The binder covered a mostly helical patch on a peroxiredoxin from Bacteroidota, a stretch of hydrophobic side chains with a lysine and an arginine at one end and several loop residues alongside. It was a 68-residue minibinder that met this surface with its second helix.

Target sequence: MKLSLYQQAPDFSTTDVYGASINLKNLRGKKVYLAFERNAGCPVCNLRMHTLLKQAEHFKKNNITVLMVYESSTEKMKEYLGRNDYPFHFIADPENALYQAYYIEQSLGKALRSLFNGIVSKVTQGKRLFKKPMKQDGHASTIPSEFVIGEDGKLANIHYGRYIGDHLPIDAIL

Starting binder sequence: GLSKREIKMIIYLIMTAIIAIAKREVEERKEEAKDHGDDEEEEAIERLESLIEILEAFRAEFMKELAQ

Computed backbone of the complex, before any changes:
Amino acid sequence: MKLSLYQQAPDFSTTDVYGASINLKNLRGKKVYLAFERNAGCPVCNLRMHTLLKQAEHFKKNNITVLMVYESSTEKMKEYLGRNDYPFHFIADPENALYQAYYIEQSLGKALRSLFNGIVSKVTQGKRLFKKPMKQDGHASTIPSEFVIGEDGKLANIHYGRYIGDHLPIDAIL
Amino acid sequence: GLSKREIKMIIYLIMTAIIAIAKREVEERKEEAKDHGDDEEEEAIERLESLIEILEAFRAEFMKELAQ
């Protein structure tokens, strides 16, 4: 059952790839942007991450905590990110526990729809942004989805992607 | 009508054909570019290689479903 606006966001407690504790309950009082991506080697996901990095000052100014969830292992995420010099929390979820809790879809139909929605251009652009060559892991059919969790812990915005590369505009996060 | 399995097999075969065509095009373009490649030709090759990577990943996932 996909999540609905204004319900309580499914709670979780985890550790980000650099050892910081993440407990959703402890983020009350702050707006949370929670993004479910594919894997560390996905060029479309890399393009999105770099797009979000360009907005880091806006997220900070608006007191928004950014949580980026990937299907890749902690080790693969460290290979992708390198140094801990990002203003975001990166969460490795190779067992898909958070993906299941948020009803993130795996859909080959929606993945194929991406071919008509600019995925070749996004892959080409995203490949150029990697610090070093990365191989994809995870599921090819995982469709990214994004959530904005209000200061009260309730879902203020929900975007289940319609295809790979279908992301919320920045203004919808702020 | 076609079963869900038959539809998946058709999509798999279409992807396989497109991959083969794209790979042939990449090889032809790379051969032409050996002498005097430029940025436009390099970008065209890059886009085709991206398409191949995308389709190979999708095809592998379809194969997993067909094997079930």
């Amino acid at each position: 059952m996909k999540l609905s606006l204004y319900q309580q966001a499914p709670d979780f407690s985890t550790t980000d790839v650099y050892g910081a504790s993440i407990n959703l309950k402890n983020l009350r009082g702050k707006k949370v942007y929670l993004a479910f991506e594919r894997n560390a080697g996905c060029p479309v996901c890399n393009l999105r991450m770099h797009t979000l990095l360009k907005q880091a000052e806006h997220f900070k100014k608006n007191n928004i905590t950014v949580l980026m969830v990937y299907e890749s292992s902690t080790e693969k995420m460290k290979e992708y990110l390198g140094r801990n010099d990002y203003p975001f929390h990166f969460i490795a979820d190779p067992e898909n526990a958070l993906y299941q809790a948020y009803y993130i879809e795996q859909s080959l139909g929606k993945a194929l729809r991406s071919l008509f929605n600019g995925i070749v251009s996004k892959v080409t652009q995203g490949k150029r942004l990697f610090k070093k060559p990365m191989k994809q892991d995870g599921h090819a059919s995982t469709i990214p989805s994004e959530f904005v969790i209000g200061e009260d812990g309730k879902l203020a915005n929900i975007h289940y992607g319609r295809y790979i590369g279908d992301h919320l505009p920045i203004d919808a996060i702020l | 009508g076609l079963s869900k399995r038959e539809i998946k097999m058709i999509i798999y075969l279409i992807m396989t054909a497109i991959i083969a065509i794209a790979k042939r095009e990449v090889e032809e373009r790379k051969e032409e570019a050996k002498d005097h490649g430029d940025d436009e030709e390099e970008e065209a090759i890059e886009r085709l290689e991206s398409l191949i990577e995308i389709l190979e990943a999708f095809r592998a996932e379809f194969m997993k479903e067909l094997a079930q």

Every structure and outcome here was computed, by predicting the complex and assessing its interface, and none was measured. Each design was made from the parent sequence, meaning the best one so far, and all mutations were in the binder.

## Design 1: F58V and E61F

In the starting binder, F58 lay against the target's A111, L112, L115 and I164, while E61 touched target L108 and hydrogen-bonded to S141. When we introduced F58V and E61F, what we saw was far looser predicted binding.

The binder could not be placed reliably on the target. Shrinking a large hydrophobic side chain and removing a hydrogen-bond partner could each have contributed.

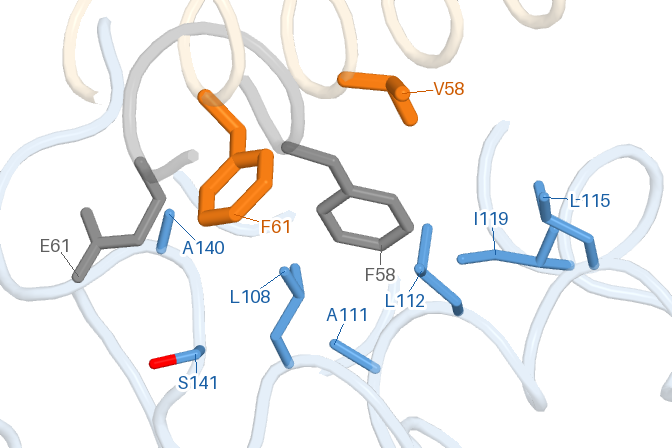
F58V and E61F near target L108, L112, L115 and S141, with old side chains in gray, new ones in orange and target residues in blue. These views use one predicted model apiece and draw its polar contacts as dashes; the text counts only contacts that most of the models share.

## Design 2: E43D and R47L

Binder E43 formed a salt bridge with target R128, and binder R47 rested on target V120. Following E43D and R47L, the binder was predicted to hold the target less tightly.

D43 kept the salt bridge, and L47 touched both V120 and T124 on the target, so the contacts did not explain the decline.

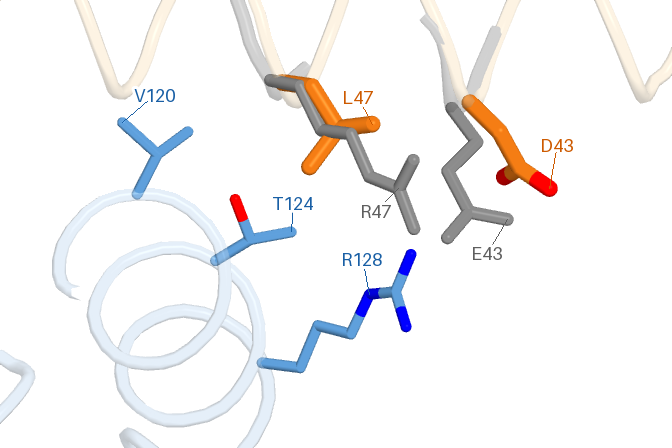
E43D and R47L with target V120, T124 and R128.

## Design 3: L51E and I54E

Binder L51 touched target V120, and I54 sat against the target's I119, V120 and V123. What L51E and I54E did, basically, was sharply reduce predicted binding.

No dependable bound arrangement emerged. Burying carboxylates against hydrocarbon strips them of water and offers nothing in return, which was the likely cost.

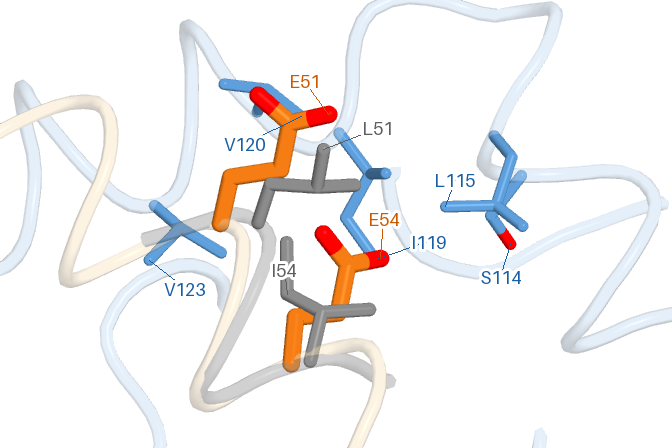
L51E and I54E laid onto the earlier design's pose, near target I119, V120 and V123.

## Design 4: A57V and E61D

Binder A57 only grazed target A140, while E61 reached the target's L108 and S141. Our model suggested that A57V with E61D greatly hindered recognition of the target.

Both new side chains settled against target A140, but position 61 lost its original contacts, and binder E65 lost touch with L108. Aspartate is one carbon shorter than glutamate, so reach may have mattered, although this pair could not separate the two mutations.

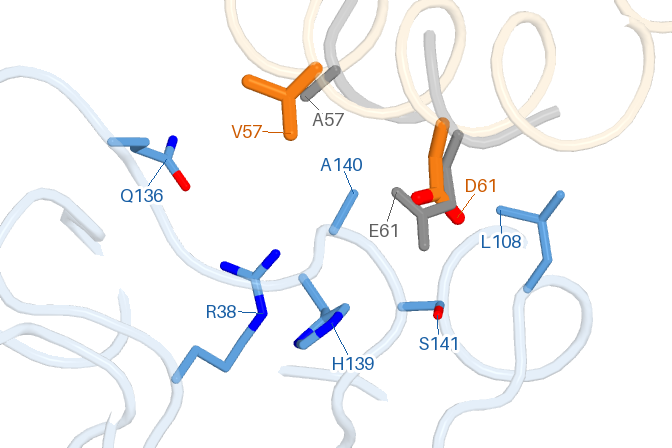
A57V and E61D beside target L108, A140 and S141.

## Design 5: E53R and E61D

Binder E53 made a salt bridge with target K127, and E61 met target L108 and S141. Applied to this binder, E53R and E61D were predicted to be highly detrimental to binding.

The complex was too uncertain to read contacts from. Arginine may have repelled the target's lysine, but its effect was entangled with that of E61D.

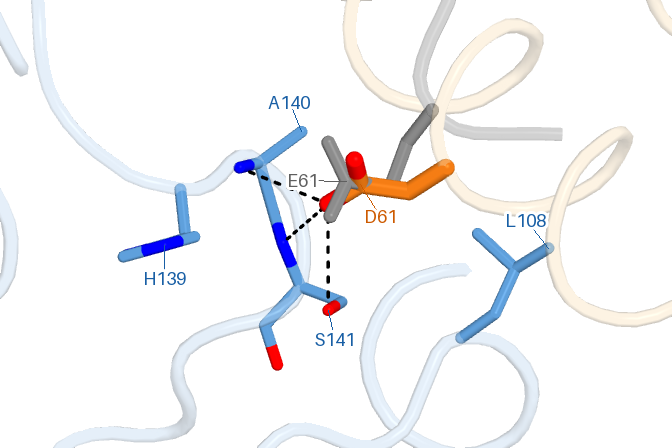
E61D with target L108, H139, A140 and S141.

## Design 6: F58V

This time F58, which spanned the target's A111, L112, L115 and I164, changed alone. When we introduced F58V, modelled binding became far looser.

The model found no convincing placement, so this mutation sufficed for a loss like that in design 1. Valine probably could not fill the ring's space, and its branching near the backbone also suits helices poorly.

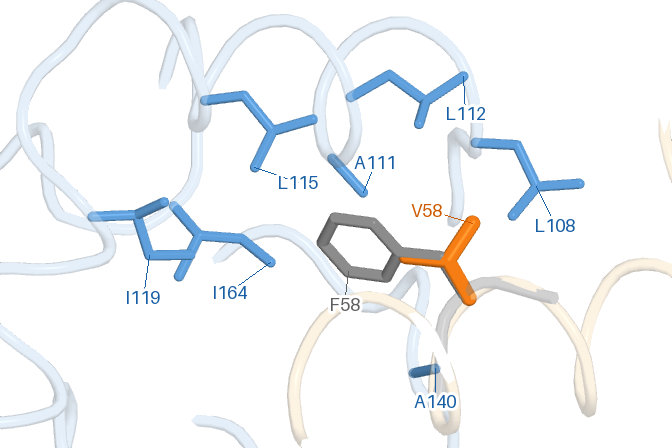
F58V among target A111, L112, L115 and I164.

## Design 7: I54R

Binder I54 faced the hydrophobic cluster of target I119, V120 and V123. Following I54R, the binder was expected to bind much less tightly.

Its position on the target became uncertain. Both charges had now fared badly here, the negative one as part of a pair, suggesting that this site needed a nonpolar side chain.

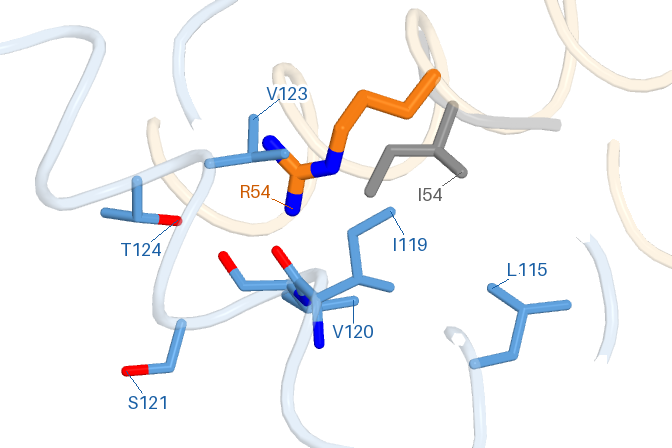
I54R laid onto the earlier design's pose, beside target I119, V120 and V123.

## Design 8: S50D

Binder S50 nestled against target V123 and hydrogen-bonded to T124. In essence, S50D reduced computed binding.

D50 kept both contacts and added a salt bridge to target K127, while binder E43 lost its bridge to target R128. The new charge pair may not have repaid that loss and the cost of partly burying an aspartate.

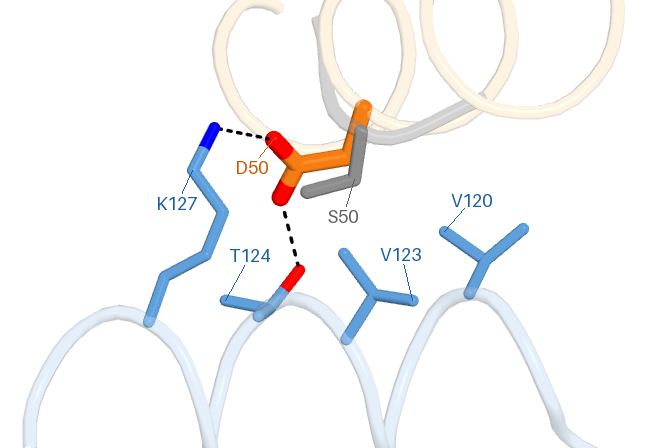
S50D with target V123, T124 and K127.

## Design 9: S50L

The same serine, next to target V123 and T124, became a leucine. Our model suggested that S50L severely hindered recognition of the target.

It gave no trustworthy picture of the complex. Leucine is bulkier and its side chain cannot hydrogen-bond, so both substitutions were consistent with a tight spot suited to a small polar residue.

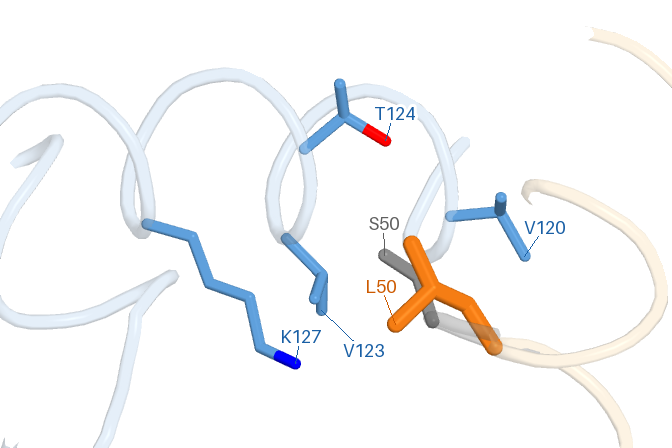
S50L near target V120, V123 and T124.

## Design 10: F58L

Leucine replaced the binder's ring that contacted target A111, L112, L115 and I164. In this binder, F58L was predicted to be detrimental to binding, though less so than F58V.

L58 only brushed the target's A111, L112 and A140. Hydrophobicity alone was apparently not enough, since the predictions worsened as the side chain shrank from phenylalanine to leucine to valine.

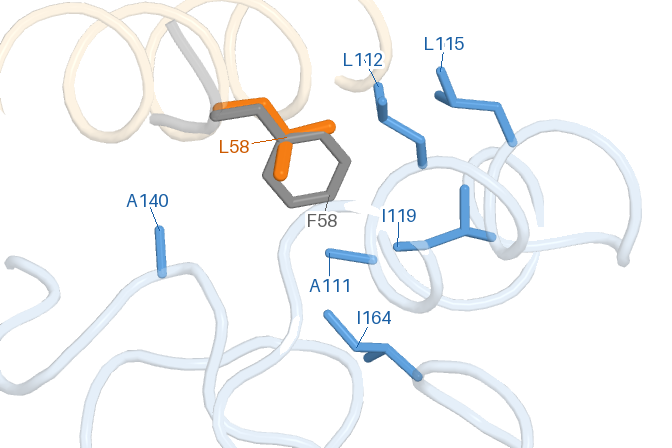
F58L among target A111, L112, L115, A140 and I164.

## Design 11: E46I and E65T

Binder E46 touched target T124 and formed a salt bridge with R128, while at the other end E65 leaned on target L108. When we introduced E46I and E65T, we saw much looser binding in the prediction.

No reliable binding geometry was found. Losing the charge pair, shortening position 65 or weakening the helix could each have been responsible.

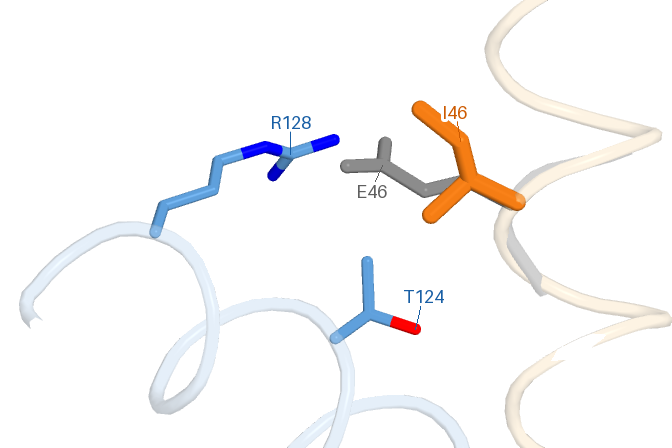
E46I beside target T124 and R128.

## Design 12: A57L

The methyl group of binder A57 scarcely reached A140 in a target loop. Following A57L, the binder was predicted to bind more tightly, and this design became the parent sequence.

L57 now sat firmly against A140. The longer side chain probably filled spare room between the binder's helix and the loop. Valine had also made this contact, but only alongside E61D.

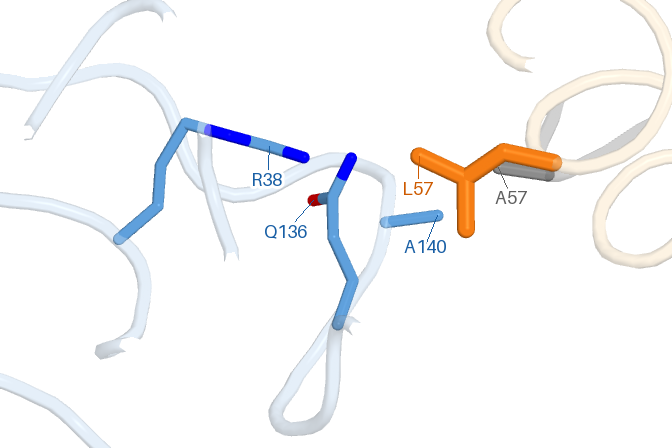
A57L with target R38, Q136 and A140.

## Design 13: R47Y and E65R

In the new parent sequence, R47 rested on target V120 and E65 only skimmed target L108. What R47Y and E65R did, basically, was leave predicted binding about where it was, so the pair was not kept.

Y47 stayed on V120, and R65 pressed against L108 and hydrogen-bonded to target S141. Binder E43 lost its salt bridge to target R128, which may have offset those gains.

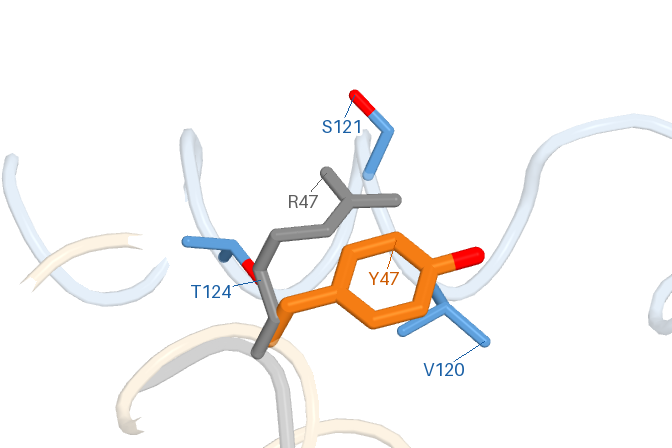
R47Y near target V120, S121 and T124.

## Design 14: E61D

Binder E61 now lay against target L108 and A140. Our model suggested that E61D alone strongly hindered recognition of the target.

D61 touched the same two residues, so the contacts offered no explanation. Aspartate's shorter reach and lower helix preference were possible causes. The result also made E61D a plausible source of the losses in designs 4 and 5.

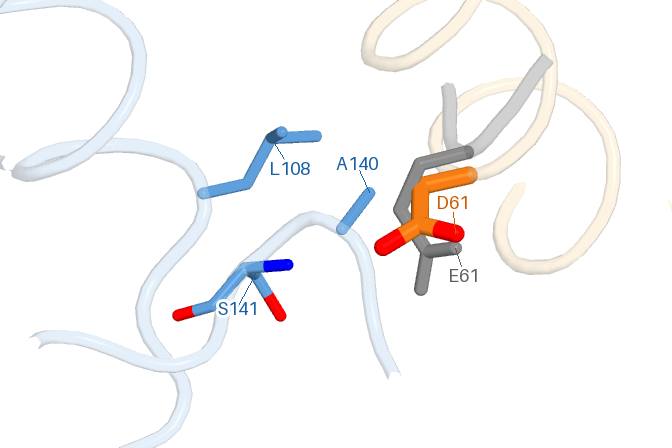
E61D beside target L108, A140 and S141.

## Design 15: R47Y and F62I

Binder R47 contacted target V120, and F62 covered target L108 and L112. Applied together, R47Y and F62I were predicted to be beneficial for binding, and both joined A57L in the parent sequence.

Y47 lay across target V120 and S121, while I62 retained only L108. Binder S50 gained packing against target T124, but E43 lost its salt bridge and I54 lost contact with target V120 and V123. This mixed picture did not clearly explain the gain, and neither mutation was tested alone, so the credit belonged to the pair.

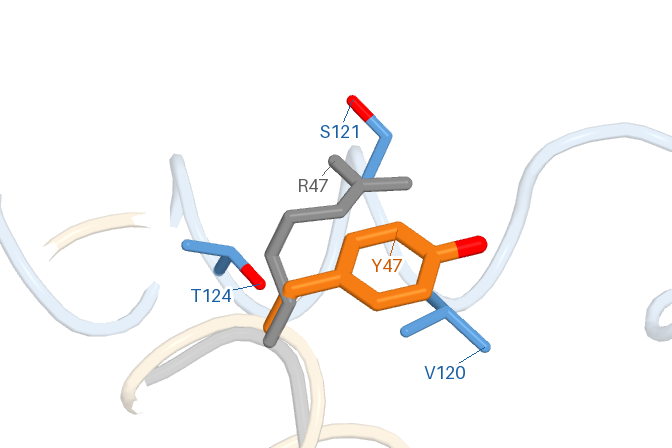
R47Y with target V120, S121 and T124.

## Design 16: E49S and L55K

Binder E49 made glancing contact with target K127, and L55 sat against target L115. When we introduced E49S and L55K, predicted binding became far looser, and the parent sequence stayed unchanged.

The model could not settle on how the binder docked. A charged lysine facing a leucine was a likely cause, though E49S could not be ruled out.

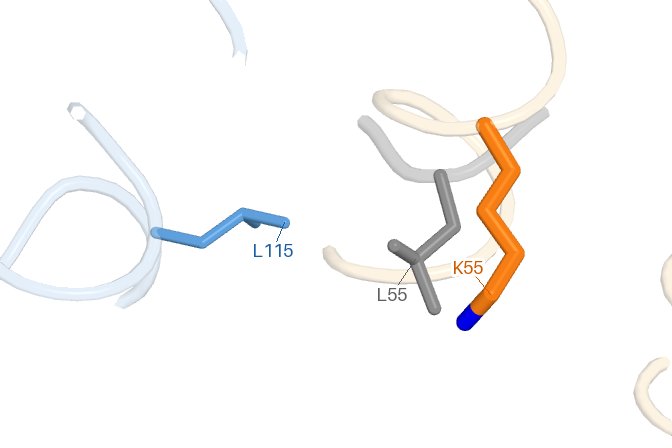
L55K beside target L115.

## What this target wanted

The best design overall was design 15, carrying R47Y, A57L and F62I. Its predicted binding was far better than the starting binder's, and its interface was modelled with confidence.

Final binder sequence: GLSKREIKMIIYLIMTAIIAIAKREVEERKEEAKDHGDDEEEEAIEYLESLIEILELFRAEIMKELAQ

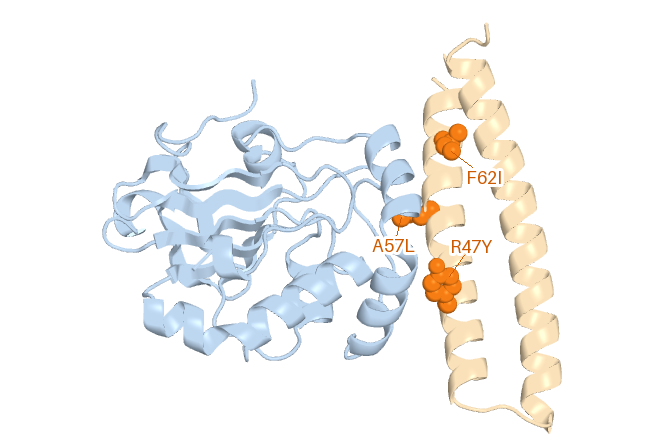
The whole final complex, with the target in pale blue, the binder in pale orange and the side chains changed by R47Y, A57L and F62I as orange spheres.

The predictions favored a helix with a hydrophobic center. Binder position 58 did best with a large aromatic ring against target A111, L112, L115 and I164, supported by nonpolar L51, I54 and L55 on target V120, I119 and L115, respectively. Leucine at 57 suited the target's A140, and tyrosine at 47 with isoleucine at 62 was favored as a pair.

Around that center, the predictions favored a small, hydrogen-bonding serine at 50 against target T124, and glutamate at 61 beside target L108 and A140. The best design also kept acidic E46 and E53 opposite the target's R128 and K127.

The changes to avoid, by these predictions, were smaller side chains at 58, larger ones at 50, aspartate at 61 and charge at 54, and probably also charge at 51 and 55.